# Side-chain edits to a minibinder against Secernin-2

Target, Secernin-2 from Eutheria (possibly a single domain): MASSSPDAPCSCDCFVSVPPASAIPAVIFAKNSDRPRDEVQEVVFIPASTHTPGSRLQCTYIEVEQVWKTHAVILSRPSWLWGAEMGANEHGVCIGNEAVWTKEPVGEGEALLGMDLLRLALERSSTAQEAMHVIAGLLERYGQGGSCREDPVPFCYHNTFLLADRTEAWVLETAGRLWAAQRIQGRSLA

Starting minibinder, 64 residues: ENLKIIIYVDKDGNVTDAEVYLDGEYFELKNQAYDKVDGLHVAVFLFKSKDGTKQVFLVIVRPN

Predicted structure:
Amino acid sequence: MASSSPDAPCSCDCFVSVPPASAIPAVIFAKNSDRPRDEVQEVVFIPASTHTPGSRLQCTYIEVEQVWKTHAVILSRPSWLWGAEMGANEHGVCIGNEAVWTKEPVGEGEALLGMDLLRLALERSSTAQEAMHVIAGLLERYGQGGSCREDPVPFCYHNTFLLADRTEAWVLETAGRLWAAQRIQGRSLA
Amino acid sequence: ENLKIIIYVDKDGNVTDAEVYLDGEYFELKNQAYDKVDGLHVAVFLFKSKDGTKQVFLVIVRPN
Repeated sequence: MASSSPDAPCSCDCFVSVPPASAIPAVIFAKNSDRPRDEVQEVVFIPASTHTPGSRLQCTYIEVEQVWKTHAVILSRPSWLWGAEMGANEHGVCIGNEAVWTKEPVGEGEALLGMDLLRLALERSSTAQEAMHVIAGLLERYGQGGSCREDPVPFCYHNTFLLADRTEAWVLETAGRLWAAQRIQGRSLA
Repeated sequence: ENLKIIIYVDKDGNVTDAEVYLDGEYFELKNQAYDKVDGLHVAVFLFKSKDGTKQVFLVIVRPN
């Protein structure tokens, strides 16, 4: 049981460095997170694929419409859910997700997890900006909600995403179906 | 929190290893994956604290 400091005891340091600011000619993206020690985490590769028009995709809790083509991704994820906490795709888009705890539950029930939104955006985007818009669109259409723990007593919350590609980075903050985005440049989070 | 990342490269610029410290604690590398697509080299590393409660995810994307 977490102690009641001012709402969000979530500690997340994120670091992103893009050329020409990075010491190597490379994008460097890093994120820390806290997870239960007995939760199984896996790093998986999911190849690019094509999909039948009109097909449905089962995410952690709900189905969404599948797109015609999905990009290859590498994901770091809890094994029990569909989405991912962090990942990158074949176009060099990187996304990290952090859940933001709120004092009041949102009454929408189960929808997309922030981790589901992260994976969907990686599979469907070739730039950080496109990924940000994919998340926003899915959020507006399907909503967000559900437990991101195996505990059967879920709490509703909001999400923050850090998105990067070889040229820029974005912070996207979400609350219910609402969102706000801010572009950051260089090594803004270190 | 102080995140320290050390990236090891060979003479050709290929990433060969990485080390991560958070607040002075060394995190152990638990998993890694590499992908090479036209024009890009993507390396992914997962590090965990000794007690397993904290993790750091590191992605390095570079041109070939």

In the starting complex, the binder's fifth strand paired with a target strand, with backbone hydrogen bonds running from binder Q55, F57, V59 and V61 to target S33, K31, F29 and V27, respectively. The side chains of this binder strand faced a surface that included target S76, E85, M86 and C94. Alongside, the binder's third and fourth strands covered the hydrophobic target residues V43 and I74.

All structures and outcomes here were computed rather than measured, each effect reflecting how a predicted interface was rated. Each candidate was compared with its parent, the best design up to that point.

## 1. K54→R

Predicted binding stayed level with K54→R. On the fifth strand, lysine had only grazed target S33 and D34, and arginine did the same. Exchanging one long cation for another probably mattered little with so little contact, and the parent was kept.

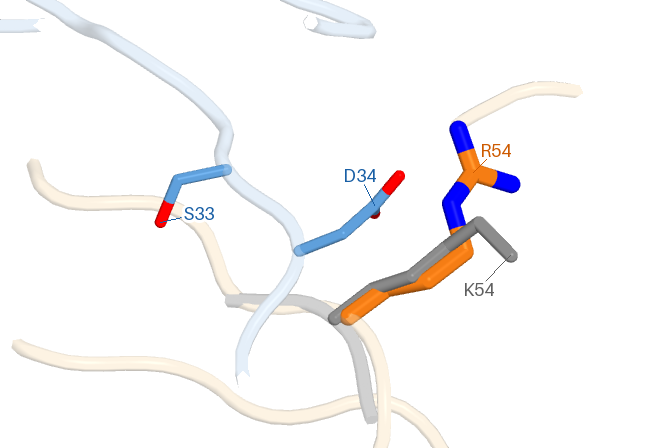
K54→R beside target S33 and D34, with the old side chain in gray, the new one in orange and target residues in blue. In every panel, a dashed line is a polar contact in that particular model; some don't hold up in repeat predictions, and the text doesn't count them.

## 2. K54→E

Modelled with the target, the K54→E variant seemed no different as a binder. Reversing the charge near target D34 might have been expected to cost something, but the glutamate could not be placed reliably, so no contacts were available to explain the result. The binder kept K54.

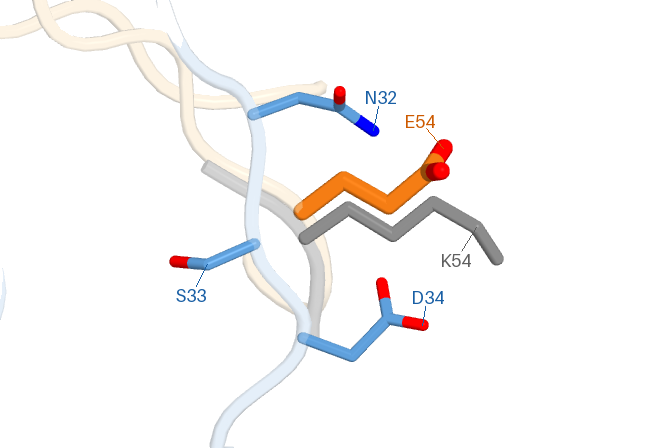
K54→E with target N32, S33 and D34.

## 3. F57→D

With F57→D, the binder was predicted to bind far better. Phenylalanine, midway along the fifth strand, had rested against target S76, M86 and G87. Aspartate kept the backbone bond to target K31 and the M86 contact, and added a hydrogen bond to S76.

A small polar partner for that hydroxyl apparently suited the site better than a bulky ring, despite the like charge of target E85 nearby. This candidate became the parent.

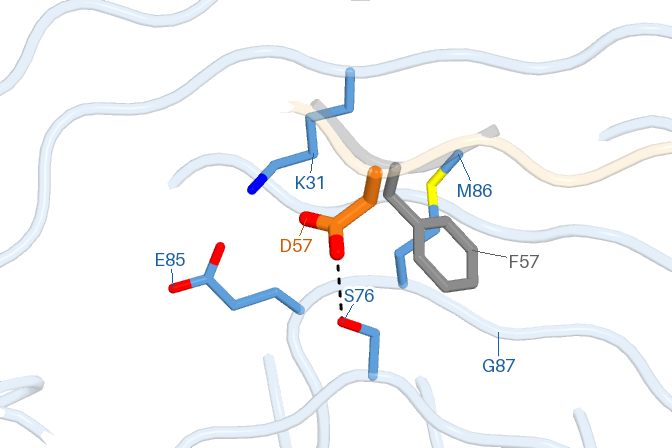
F57→D among target K31, S76, E85, M86 and G87.

## 4. N31→Y

The computed affinity of N31→Y came out far behind the parent's. Asparagine on the third strand had lain against target V43, whereas tyrosine had no dependable modelled position. The ring may have been too large, but no contacts could confirm that. The edit was dropped.

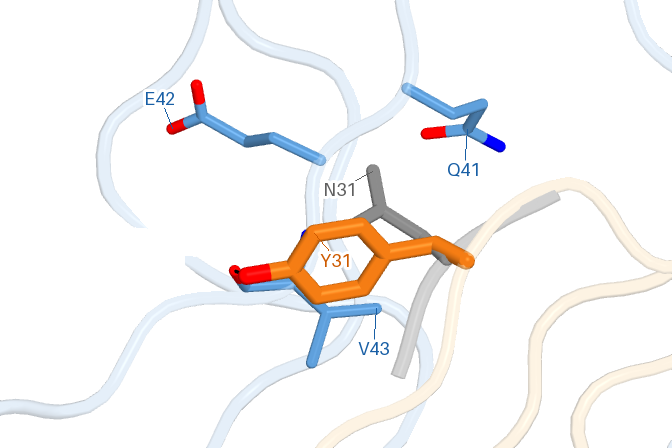
N31→Y near target Q41, E42 and V43.

## 5. L46→I

Predicted binding strength for L46→I seemed lower than for the parent. On the fourth strand, isoleucine retained leucine's contacts with target Q41 and V43 and also reached S76. Elsewhere, binder A33 shifted from target I74 to V43, and binder V59 and V61 lost target C94 and G92. Branching next to the backbone may have unsettled the sheet's fit, and leucine stayed.

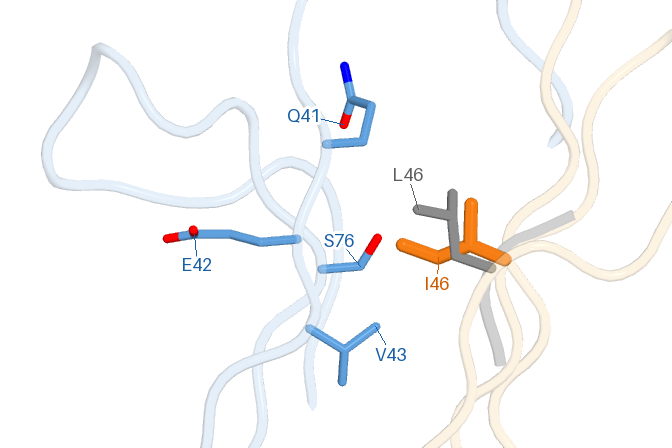
L46→I with target Q41, E42, V43 and S76.

## 6. D35→M

Modelled binding rose sharply with D35→M. Aspartate on the third strand had touched only target F45, while methionine extended across F45, A72, V73, I74, N89 and E90. A flexible nonpolar chain probably covered this largely hydrophobic patch better than a short carboxylate, which is costly to bury. Binder N31 also gained a hydrogen bond to the backbone of target Q41. The edit was carried forward.

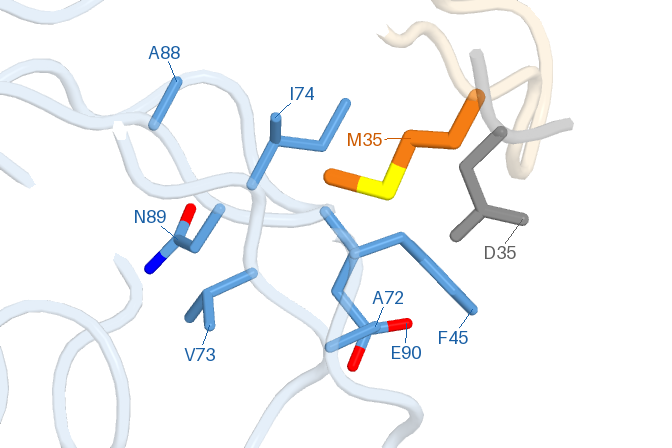
D35→M among target F45, A72, V73, I74, N89 and E90.

## 7. V59→A

The V59→A variant appeared a stronger binder in the modelled complex. Alanine preserved the fifth strand's backbone bond to target F29 and the contact with M86, while giving up C94. Since less side-chain contact did better, the space was probably tight, and a methyl group may have let the paired strands settle. This candidate became the parent.

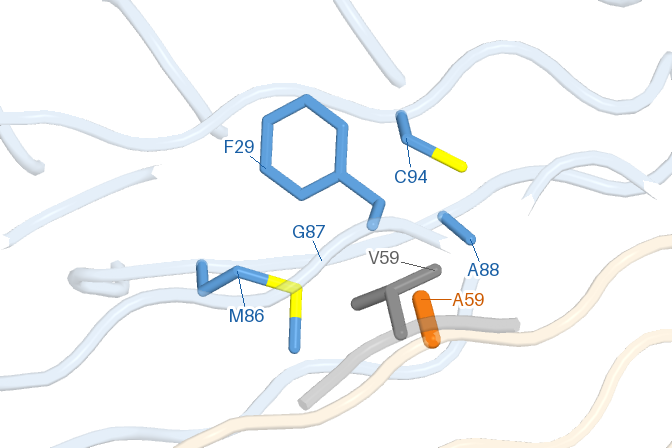
V59→A beside target F29, M86 and C94.

## 8. Q32→Y

As for Q32→Y, predicted binding ended up about as before. Both side chains at this third-strand position merely brushed target V43, so the ring apparently found little to cover. The parent was unchanged.

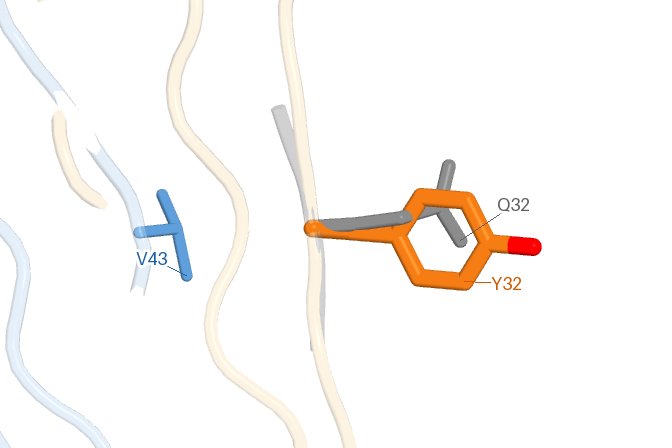
Q32→Y near target V43.

## 9. A59→E

Set against the parent, A59→E fell far behind in predicted affinity. Glutamate kept alanine's contacts with target F29 and M86, reached G87, A88 and C94, and hydrogen-bonded to the G87 backbone. Forcing a larger, charged group into a cramped, mostly nonpolar space likely cost more than those contacts returned. Alanine was retained.

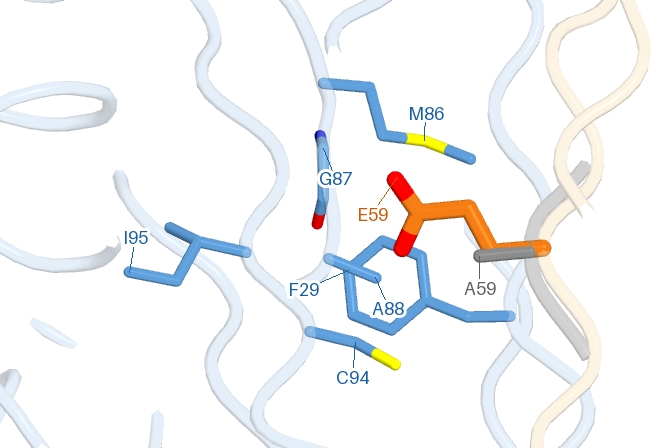
A59→E among target F29, M86, G87, A88 and C94.

## 10. L46→F

Computed binding strength for L46→F seemed level with the parent's. The ring touched target Q41 but lost V43. Binder K48 and Q55 gave up their packing against target Q41 and gained hydrogen bonds to the target's R37 backbone and S33, respectively. These changes may have cancelled out, and the edit was not kept.

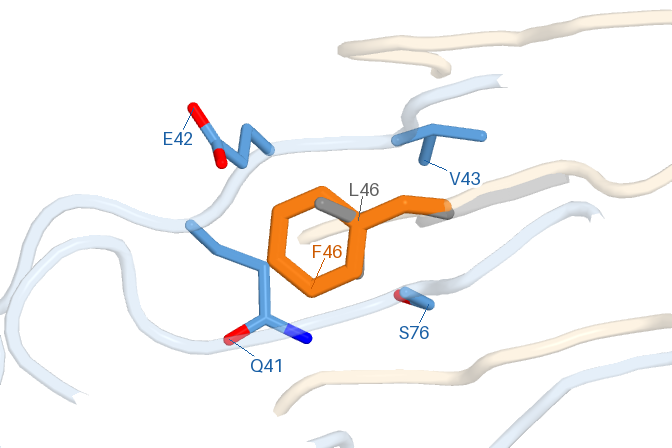
L46→F with target Q41, E42, V43 and S76.

## 11. R62→Y

Given R62→Y, predicted binding rose. Near the end of the fifth strand, both arginine and tyrosine lay against target A26, so the contacts did not explain the gain. An uncharged ring may simply have been a better neighbour for that small nonpolar residue. The edit joined the parent.

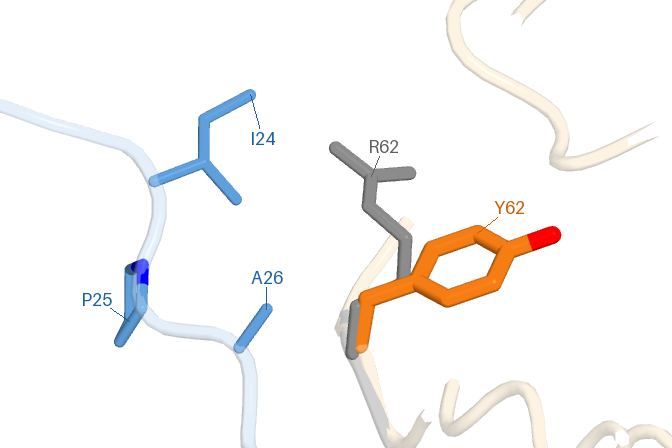
R62→Y beside target I24, P25 and A26.

## 12. L46→Q

In the modelled complex, L46→Q seemed to bind no differently. Glutamine kept target V43 and traded packing against Q41 for hydrogen bonds to S76 and the E42 backbone. Binder N31 and D51 lost their hydrogen bonds to target Q41 and R37, perhaps offsetting the new ones. Leucine remained.

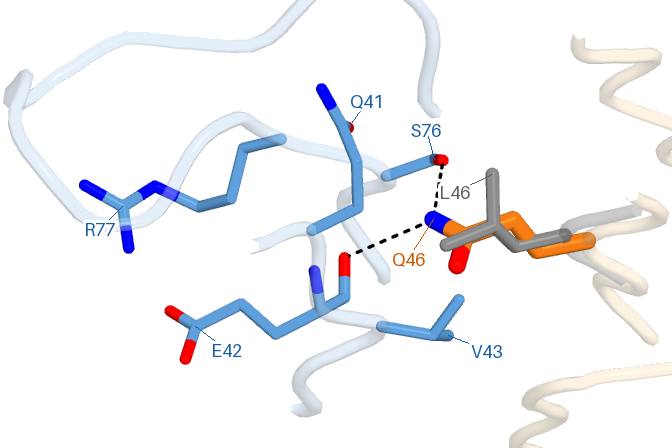
L46→Q with target Q41, E42, V43, S76 and R77.

## 13. Q32→I

With Q32→I, the binder was expected to bind about as well as before. Isoleucine, like glutamine and tyrosine, hardly reached target V43, suggesting that this side chain contributed little. Binder N31 lost its bond to target Q41 without evident cost, and the parent stood.

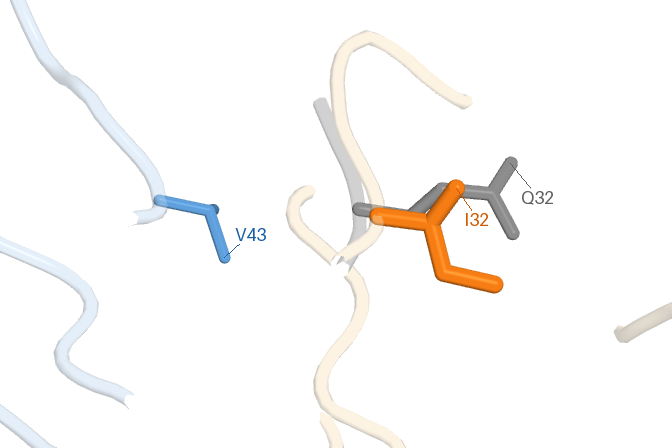
Q32→I near target V43.

## 14. A59→L

The predicted affinity of A59→L came out far behind the parent's. Leucine kept the backbone bond to target F29 and pressed against F29, M86, G87, A88 and C94, while binder V61 lost target G92. Nonpolar leucine and charged glutamate had both fared badly, and valine had trailed alanine, so size was the likeliest shared cause. The edit was dropped.

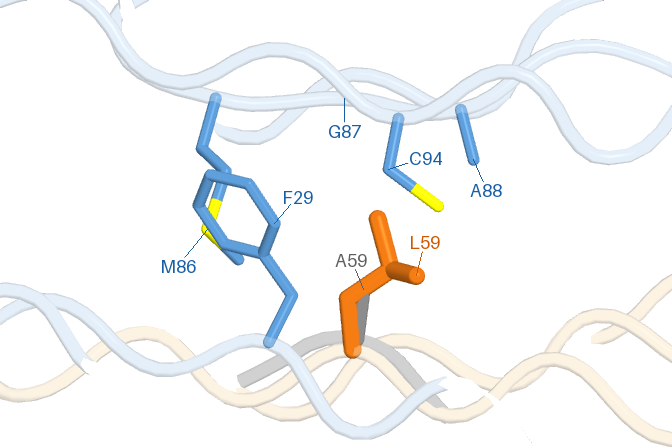
A59→L among target F29, M86, G87, A88 and C94.

## 15. L46→E

Modelled binding strength for L46→E seemed level with the parent's, and leucine was kept. Glutamate touched target Q41 but not V43, and binder N31 lost its bond to target Q41. Of the residues tried here, only isoleucine had done worse, which pointed to its β-branched shape rather than to polarity or size.

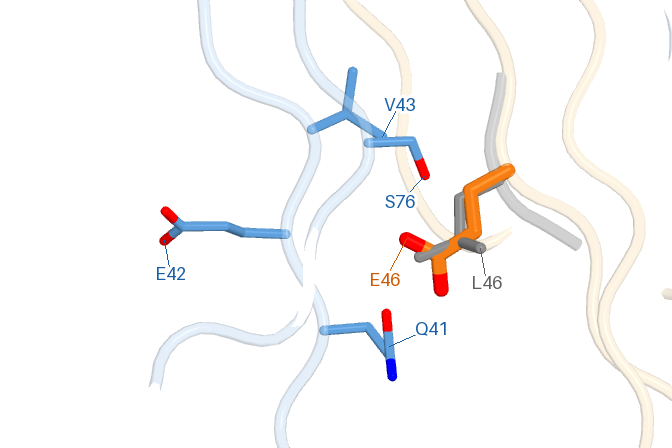
L46→E with target Q41, E42, V43 and S76.

## 16. D51→Q

Computed binding held steady with D51→Q. This binder loop residue made a backbone hydrogen bond with target R37 before and after the edit, which probably explained why removing its charge mattered little. The edit was not carried forward.

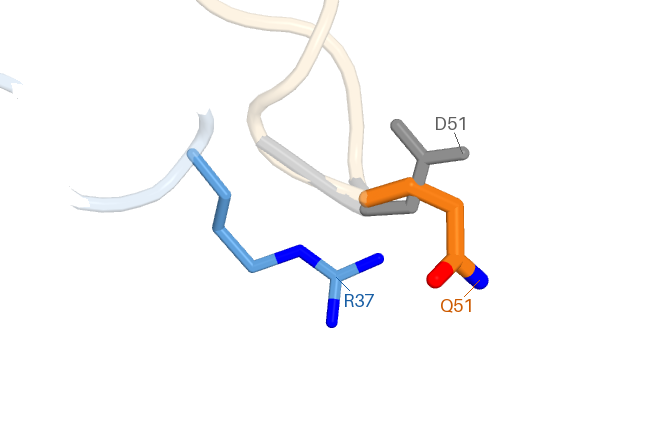
D51→Q beside target R37.

## 17. A33→M

The A33→M variant, as modelled, seemed neither stronger nor weaker. On the third strand, methionine kept target I74 and added F45, while binder N31 lost its bond to target Q41. Binder M35 already covered target F45, so a second methionine may have had little to add. The parent was kept.

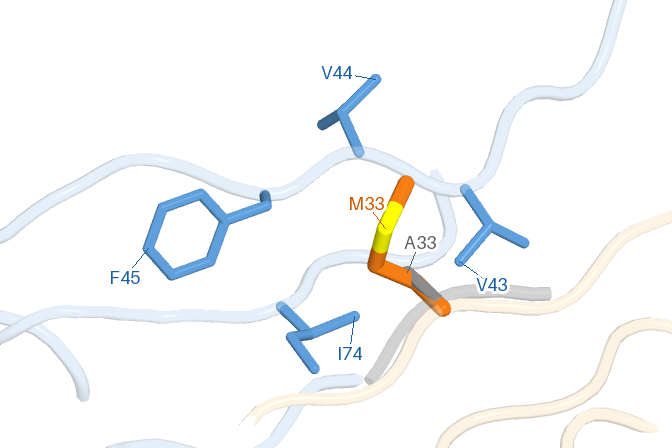
A33→M with target V43, V44, F45 and I74.

## The best design and what the target favors

The best design carried D35→M/F57→D/V59→A/R62→Y. It was predicted to bind far better than the start, and its interface was modelled with confidence.

Final sequence: ENLKIIIYVDKDGNVTDAEVYLDGEYFELKNQAYMKVDGLHVAVFLFKSKDGTKQVDLAIVYPN

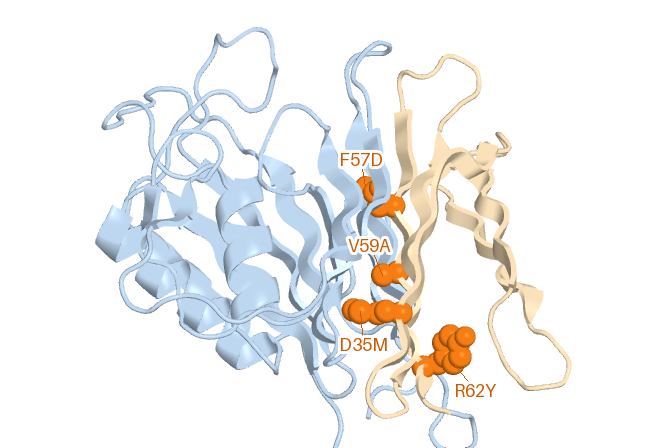
The whole final complex, with the target in pale blue, the binder in pale orange and side chains that differ from the start as orange spheres.

The predictions favored a binder strand paired along target V27 to S33 through binder positions 55, 57, 59 and 61, with side chains matched to the space beside it. The largest gains came from aspartate at binder 57, small and able to hydrogen-bond to target S76, and from methionine at binder 35, long and nonpolar over target F45 and I74. Binder 59 did best as alanine, and tyrosine was preferred to arginine at binder 62, beside target A26.

The predictions argued against side chains larger than alanine at binder 59, phenylalanine at 57, aspartate at 35, isoleucine at 46 and, though its structure was uncertain, tyrosine at 31. Binder 46 otherwise accepted aromatic, polar and acidic residues, and the edits tried at 32, 33, 51 and 54 made little difference. Added contacts alone were a poor guide to predicted binding, which seemed to depend more on whether a side chain had room and suited the surface it met.